Target, the YlxR domain-containing protein from Ruania: MSLSGGPVRTCVGCRVRTSRSSLVRLVTDPASTEAGMVSVVVDPSTSALGRGAWVHPHPDCLDRAITRRAIARALRVPVSAEYSRVVEWFDQNTA

Starting nanobody, numbered sequentially: QVQLVESGGGLVQAGGSLRLSCAASGRSFRIYVIAWFRQAPGKEREFVAAVSRDGGTYYADSVKGRFTISRDNAKNTVFLQMNSLKPEDTAVYYCAARAGNDITNFDPKRYYWGQGTQVTVSS

Here is the predicted structure of the unmutated complex.
């Protein structure tokens, strides 16, 4: 039998702690902060340097995380941050 | 993904009023900035008005004082009240949605678009 104690993270949408492998990592696009507009993007490899926010790959968790400003808080970015690339990724990559 | 359906367009005499509606479905309305754009024949699509997730509003100078944008998050609907209409307001009006809260960036590539509704203002 196999038991896993691998790394865990909290989903910023629903606040449930779960396996990191069950979550999607969100990061700030560093090119966007130099242009004065902060964009949040998906980090599919989970290898980008810097702060990350973790969210279940479900539209409900993403939408809750956006409306509660939890992503902005976790990444320490302005409330004016834009999420269009994250939403597009979720629309294309989740059911 | 979000789907947007505009309604309320039509023919109206100069000085009259129309109220456009934009109904959203398929995704939570609450994550979007919603904007109205318009396109007259032979012209580029131009920004008209936007409303943030928190209810903040911004208007193009050409419509400020005449148009009012508002949103009803419970009904997943945004409205554009258009008063004191002029023939130059004649256009197809598009509802558009972008995830975020910044209403000063109007890059059309970042928006999901409705099909448009025709507004014709006769003199």
């Amino acid at each position: 039998m196999s038991l896993s104690g691998g790394p865990v993270r909290t989903c910023v949408g629903c606040r449930v702690r779960t396996s990191r492998s069950s979550l999607v990592r969100l990061v700030t696009d560093p090119a966007s902060t130099e242009a004065g507009m902060v964009s949040v993007v998906v980090d599919p490899s989970t290898s980008a340097l810097g702060r990350g926010a973790w969210v279940h790959p479900h539209p409900d968790c993403l939408d809750r995380a956006i409306t509660r400003r939890a992503i902005a808080r976790a990444l320490r970015v302005p409330v004016s941050a834009e999420y269009s690339r994250v939403v597009e990724w979720f629309d294309q990559n989740t059911a | 993904q979000v789907q947007l359906v505009e309604s309320g367009g039509g023919l109206v005499q100069a000085g009259g009023s129309l109220r456009l509606s934009c109904a959203a479905s398929g995704r939570s309305f609450r994550i979007y900035v919603i904007a109205w754009f318009r396109q007259a024949p032979g012209k580029e699509r131009e920004f008209v008005a936007a409303v943030s997730r928190d209810g903040g509003t911004y208007y193009a100078d050409s419509v400020k004082g005449r148009f009012t944008i508002s949103r009803d998050n419970a009904k997943n609907t945004v409205f554009l009240q258009m008063n004191s209409l002029k023939p130059e307001d004649t256009a197809v009006y598009y509802c558009a949605a972008r995830a975020g809260n910044d209403i000063t960036n109007f890059d059309p590539k970042r928006y999901y678009w409705g099909q448009g509704t025709q507004v014709t203002v006769s003199s």

All structures and binding effects described here are predicted by computation, not measured in a laboratory.

## Step 1

Q: Binder A99, in CDR3, makes backbone hydrogen bonds with target Y83 and S84 and rests against Y83 and V87. Binder R110 lies against the target's like-charged R85. Would you expect A99Y with R110K to loosen the binder's hold?

A: Yes, the predicted hold loosens greatly, and no reliable pose emerges. Tyrosine may be too bulky where the backbones meet, though either substitution could be responsible.

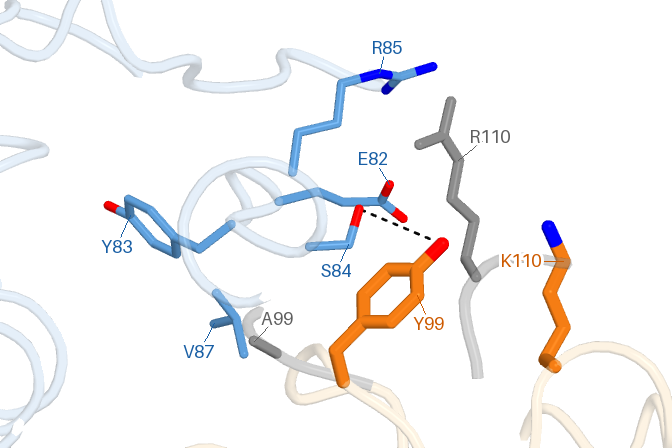
A99Y and R110K near target Y83, R85 and V87, with old side chains gray, new ones orange and target residues blue. These views use one predicted model apiece and draw its polar contacts as dashes; the discussion ignores those that don't recur across predictions.

## Step 2

Q: Binder R30, in CDR1, grazes target T67, while binder Y58, in CDR2, makes no lasting contact. How would R30S with Y58Q change the interaction?

A: It is predicted to strengthen, and this becomes the current lead. S30 still only grazes the target and Q58 stays clear, while hydrogen bonds from binder A99 to target S84 and from binder Y112 to target D91 disappear. These contacts do not explain the gain.

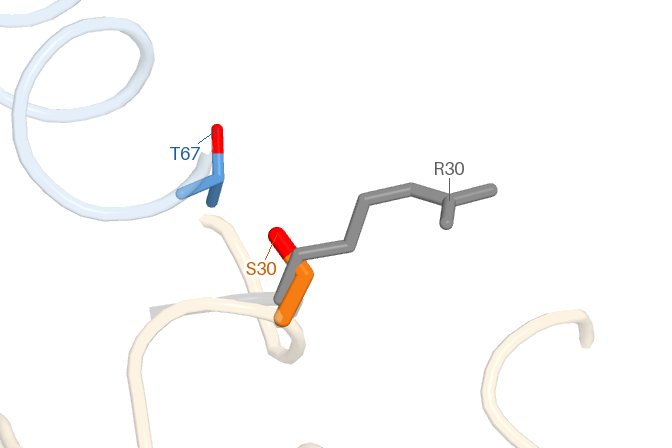
R30S beside target T67.

## Step 3

Q: Binder D102 now rests on target S80, and binder R110 forms a salt bridge with target E82, near R85. Characterise the effect of D102T with R110K on binding.

A: Very unfavourable: predicted binding suffers, and the binder cannot be placed with confidence. Lysine keeps the charge but may miss arginine's broader hydrogen bonding; D102T could also contribute.

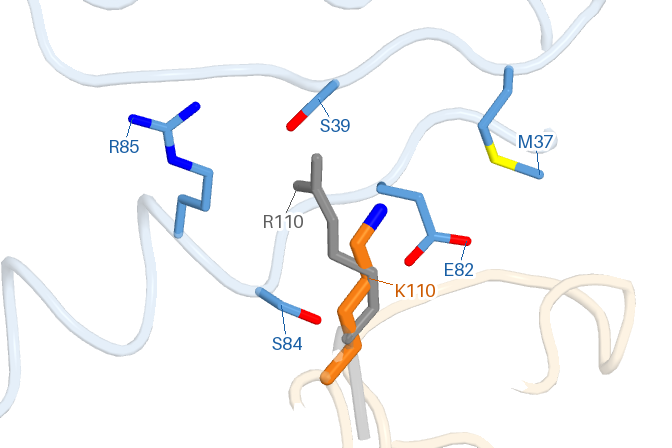
R110K near target S39, E82 and R85.

## Step 4

Q: Binder D102 touches target S80, and binder Y112 no longer has a stable partner. Does D102E with Y112D reduce affinity?

A: No, predicted affinity rises, and both substitutions join the current lead. E102 reaches target V79 as well as S80, D112 stays off the interface, and binder R27 gains contact with target V87. Glutamate's extra length may help, although its effect is not isolated.

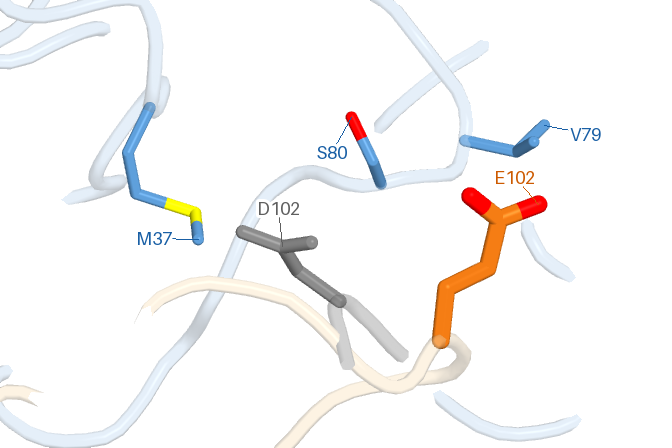
D102E near target M37, V79 and S80.

## Step 5

Q: Binder I31 sits against D63 and I66 on a target helix, while binder D112 has no regular contact. Would you expect I31F with D112Y to loosen the hold?

A: Yes, the modelled hold is far looser, with no dependable pose. The larger ring at 31 may fit poorly in this background, or reverting 112 may undo part of the previous gain.

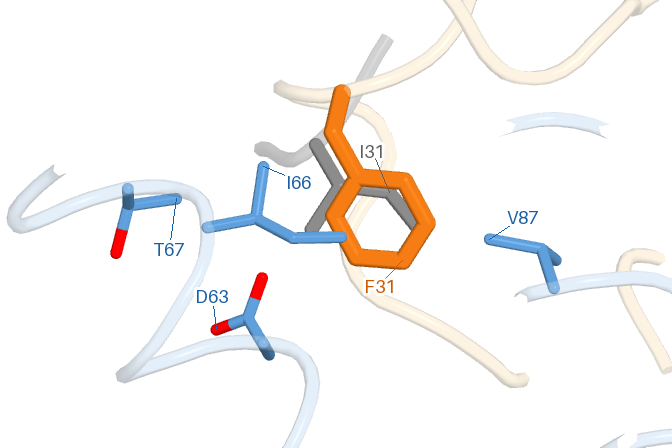
I31F among target D63, I66, T67 and V87.

## Step 6

Q: Binder I31 contacts target D63 and I66. Binder A99 bonds to the backbone of target Y83 and nestles against Y83 and V87. How would I31F with A99V change the interaction?

A: It would weaken sharply in the prediction, which finds no convincing arrangement. Branched valine may crowd the backbone pairing, but its effect cannot be separated from phenylalanine's.

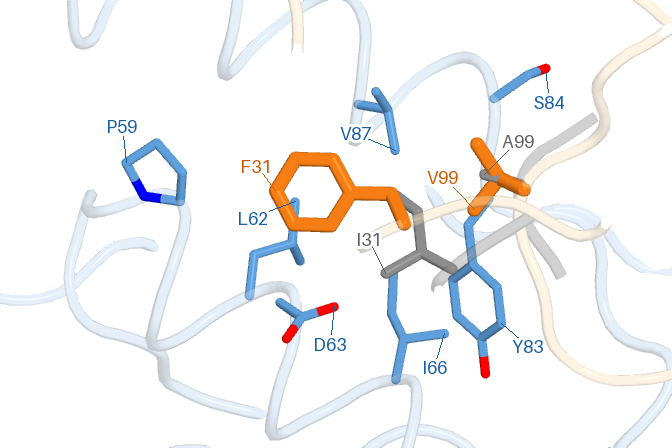
I31F and A99V near target D63, I66, Y83 and V87.

## Step 7

Q: Binder F29 and K109 make no consistent contacts, whereas A99 pairs with target Y83. Characterise the effect of F29Y, A99V and K109P together.

A: Strongly unfavourable: computed binding suffers, and the pose is uncertain. Valine at 99 is again a suspect, though proline could also distort CDR3.

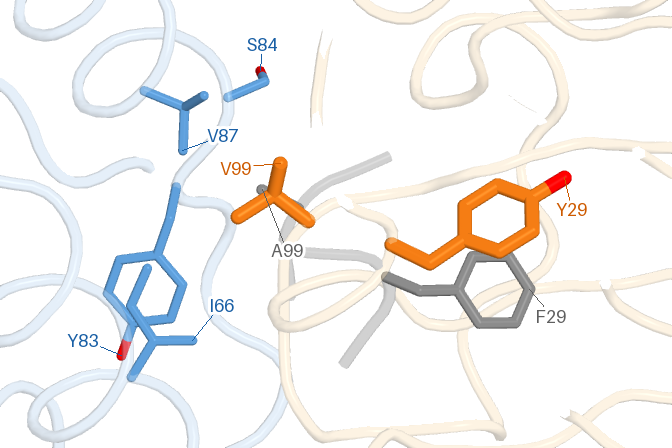
A99V and F29Y with target I66, Y83, S84 and V87.

## Step 8

Q: Neither P108 nor K109, in the binder's CDR3, steadily touches the target. Does P108G with K109P reduce affinity?

A: Yes, predicted affinity falls. P109 meets target E34, and binder I31, R98 and R110 gain contacts with target V87, M37 and S84, respectively. Moving the proline and adding a flexible glycine may cost more in loop order than these contacts repay.

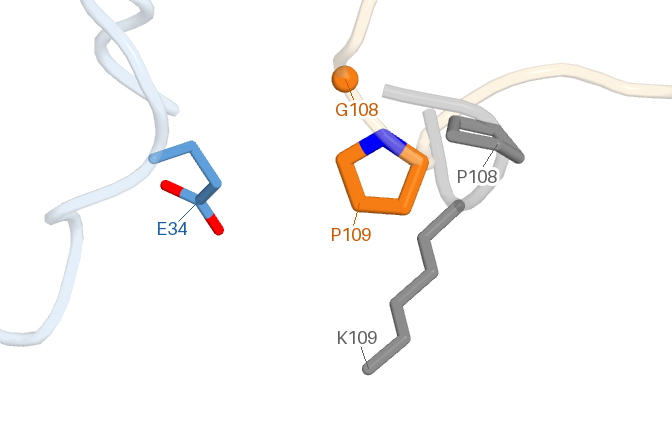
K109P and P108G near target E34, with the old binder laid onto the new pose.

## Step 9

Q: Binder N101 hydrogen-bonds to the backbone of target I66 and leans on R69. Binder N105 touches target M37. Would you expect N101P with N105D to loosen the hold?

A: Yes, it is predicted to loosen considerably. P101 still touches target R69, but D105 loses contact, and binder A99 and R53 lose their bonds to the target backbone. A new salt bridge from binder E102 to target R69 does not compensate. Proline cannot donate a hydrogen bond and may bend the loop out of register.

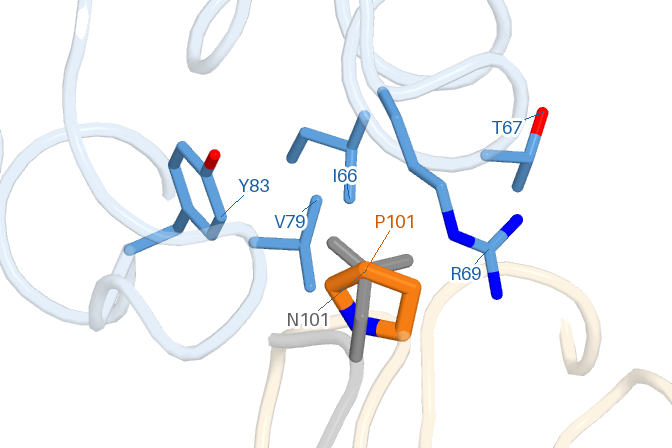
N101P among target I66, R69, V79 and Y83.

## Step 10

Q: Binder F29 lacks a steady partner, and binder R110 lies against target E82 in a salt bridge, near R85. How would F29Y with R110K change the interaction?

A: It is expected to weaken greatly. Y29 remains unengaged and K110 keeps both the packing and the salt bridge, so the contacts offer no clear explanation.

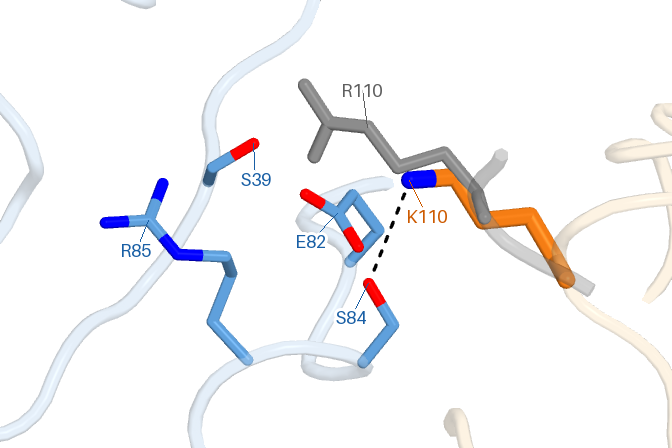
R110K beside target S39, E82, S84 and R85.

## Step 11

Q: Binder I103 makes no lasting contact, while R110 pairs with target E82. Characterise the effect of I103K with R110K.

A: Highly unfavourable: predicted binding suffers, without a trustworthy pose. Every variant carrying R110K has fared badly, which suggests a preference for arginine, although it is never changed alone.

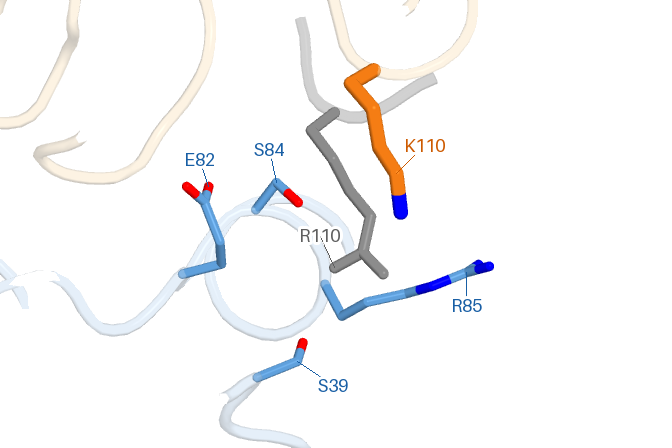
R110K with target E82 and its neighbours S39, S84 and R85.

## Step 12

Q: In the binder's CDR1, F29 is unengaged and I31 rests on target D63 and I66. Does F29Y with I31F reduce affinity?

A: Yes, computed affinity drops steeply, and no clear pose is found. The two rings may be hard to seat with the rest of the interface as it stands.

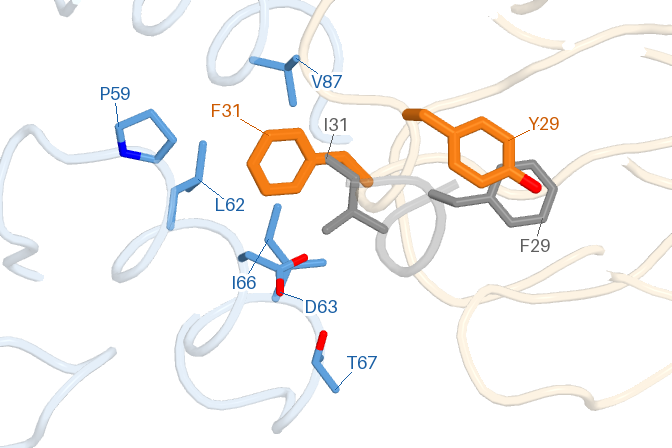
I31F and F29Y near target P59, L62, D63, I66 and V87.

## Step 13

Q: Binder S28 brushes target D63, binder A99 pairs with target Y83, and binder N105 touches target M37. Would you expect S28H, A99S and N105Y to loosen the hold?

A: Yes, the predicted hold is much weaker and the placement unresolved. Serine is small, so bulk at 99 is an unlikely explanation here. Its polarity may suit the site poorly, or the other substitutions may interfere.

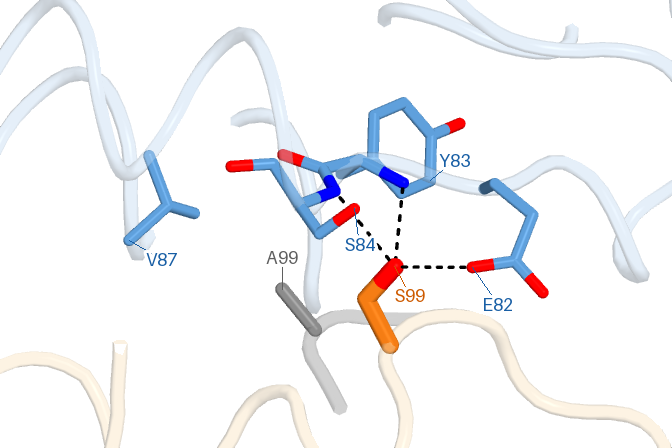
A99S beside target E82, Y83, S84 and V87.

## Step 14

Q: Binder D54, in CDR2, forms a salt bridge with target R69, and binder N105 contacts target M37. How would D54A with N105T change the interaction?

A: It would weaken markedly, by prediction. T105 keeps its contact, but A54 has none. The lost salt bridge is the likely cost, even though binder E102 now pairs with target R69 and binder I31 reaches target V87.

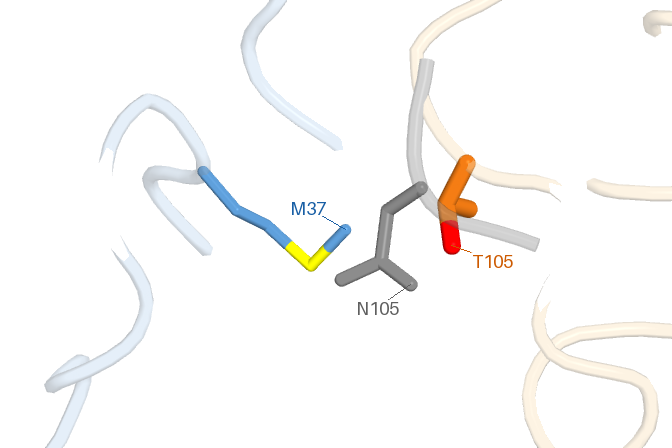
N105T beside target M37.

## Step 15

Q: Binder N101 engages the target's I66 backbone and R69, while binder E102 lies along target V79 and S80. Characterise the effect of N101P with E102D.

A: Very unfavourable: modelled binding suffers, and no pose is reliable. Proline again removes a hydrogen-bond donor, and the shorter aspartate may no longer reach target V79.

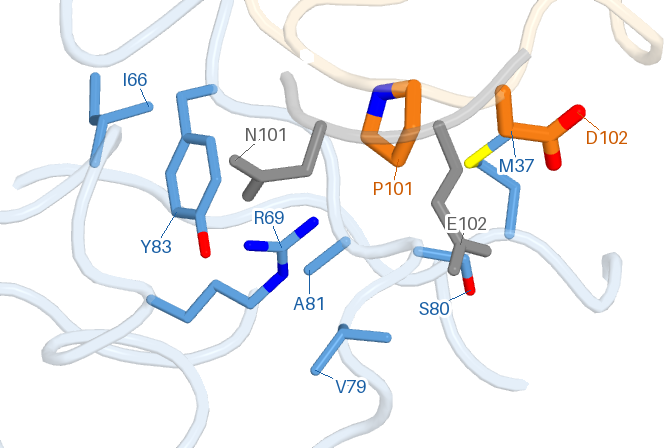
N101P and E102D near target I66, R69, V79 and S80, with the variant laid onto the earlier design's pose.

## Step 16

Q: Binder F29 has no stable contact, binder I31 touches target D63 and I66, and binder N101 engages target I66 and R69. Do F29Y, I31F and N101T reduce affinity?

A: No, they raise predicted affinity, and all three enter the current lead. Y29 settles against target P59, L62, D63 and V87, and F31 covers target D63, I66 and V87. T101 touches target I66 and R69 and hydrogen-bonds to the V79 backbone. Binder R27 trades its salt bridge with target D63 for bonds to the backbones of target F90 and T94.

Only N101T distinguishes this variant from step 12, so threonine makes the difference in this background. It may anchor CDR3 in a way that lets both rings seat against the target's helices. Its value without them is untested.

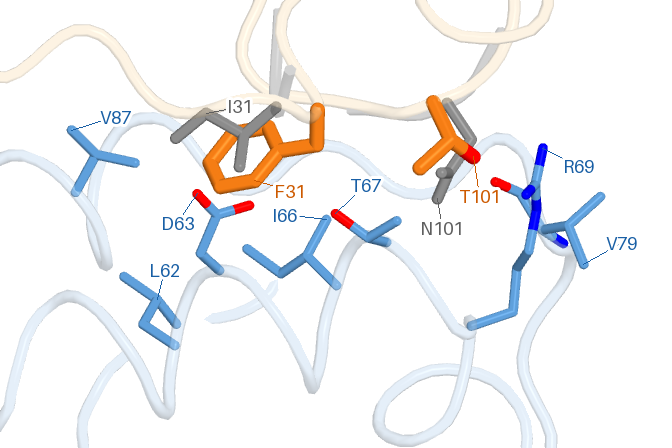
I31F and N101T among target D63, I66, R69, V79 and V87.

## Step 17

Q: Binder R27 touches target P59 and bonds to F90, T94 and A95. Binder S30 hydrogen-bonds to target D63 and T67, and binder F31 covers target D63, I66 and V87. Would you expect R27Y, S30T and F31L to loosen the hold?

A: Yes, the computed hold loosens greatly. L31 keeps the same partners, but T30 disengages and Y27 rests on target P59 and D91 without arginine's hydrogen bonds. Binder Y29 also leaves target P59 and L62. Losing CDR1's polar anchors probably outweighs new contacts, including a salt bridge from binder R53 to target D63.

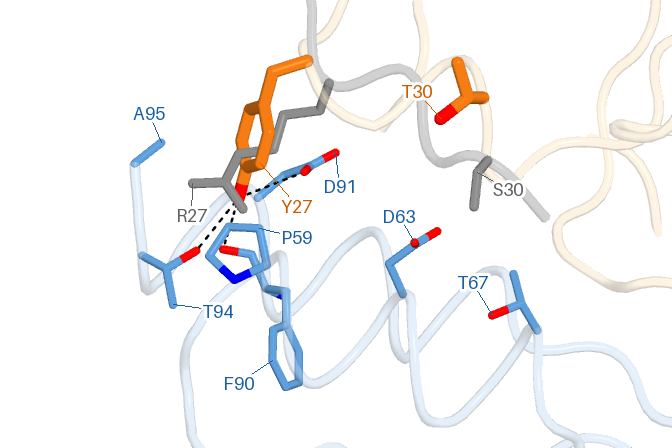
R27Y and S30T near target P59, D63, T67, F90, D91 and T94.

## Step 18

Q: Binder Y29 lies against target P59, L62, D63 and V87. Binder R53 touches target T67, and binder D107 has no steady partner. How would Y29K, R53M and D107G change the interaction?

A: It is predicted to weaken severely. M53 retains its contact and G107 skims target E34, but K29 disengages, and binder R27 loses its bonds to target F90 and T94. Charged, flexible lysine is probably a poor replacement for a ring on this largely nonpolar patch.

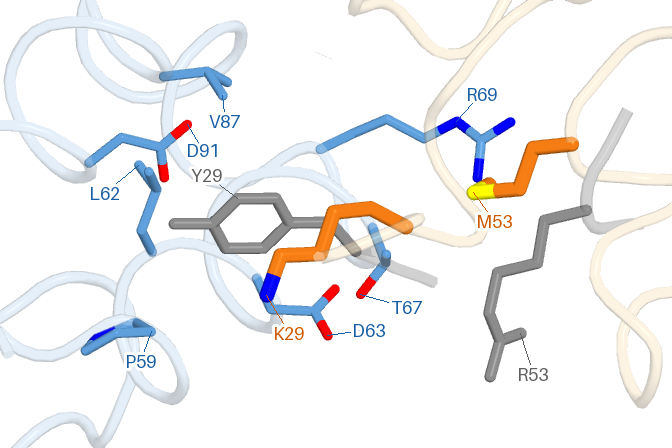
Y29K and R53M near target P59, L62, D63, T67 and V87.

## What the predictions favor

The best design comes from step 16 and is predicted to bind far better than the starting nanobody. It carries F29Y, R30S, I31F, Y58Q, N101T, D102E and Y112D.

Final sequence: QVQLVESGGGLVQAGGSLRLSCAASGRSYSFYVIAWFRQAPGKEREFVAAVSRDGGTQYADSVKGRFTISRDNAKNTVFLQMNSLKPEDTAVYYCAARAGTEITNFDPKRYDWGQGTQVTVSS

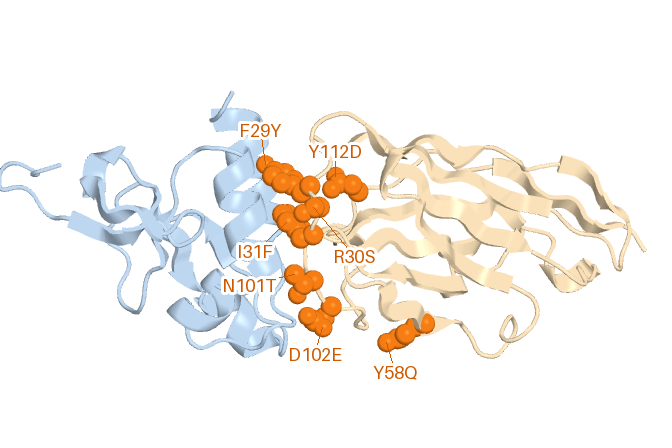
The whole final complex, with the target pale blue, the binder pale orange and side chains that differ from the start as orange spheres.

In CDR1, the predictions favor aromatic side chains at 29 and 31, together covering target P59, L62, D63, I66 and V87, provided threonine accompanies them at binder position 101. Hydrogen bonds flank the rings: a long arginine at 27 reaches the target's C-terminal backbone, and a small serine at 30 meets target D63 and T67.

In CDR3, they favor a small alanine at 99, pairing with the backbone of target Y83. Complementary charges complete the interface, with binder D54 and E102 facing target R69 and binder R110 facing target E82.

They argue against larger or more polar residues at binder position 99, proline at 101, lysine at 29 or 110, losing the acid at 54, and shifting the proline from 108 to 109. These cautions come from combined substitutions, so each is an inference, and a side chain that fares poorly in one background may suit another.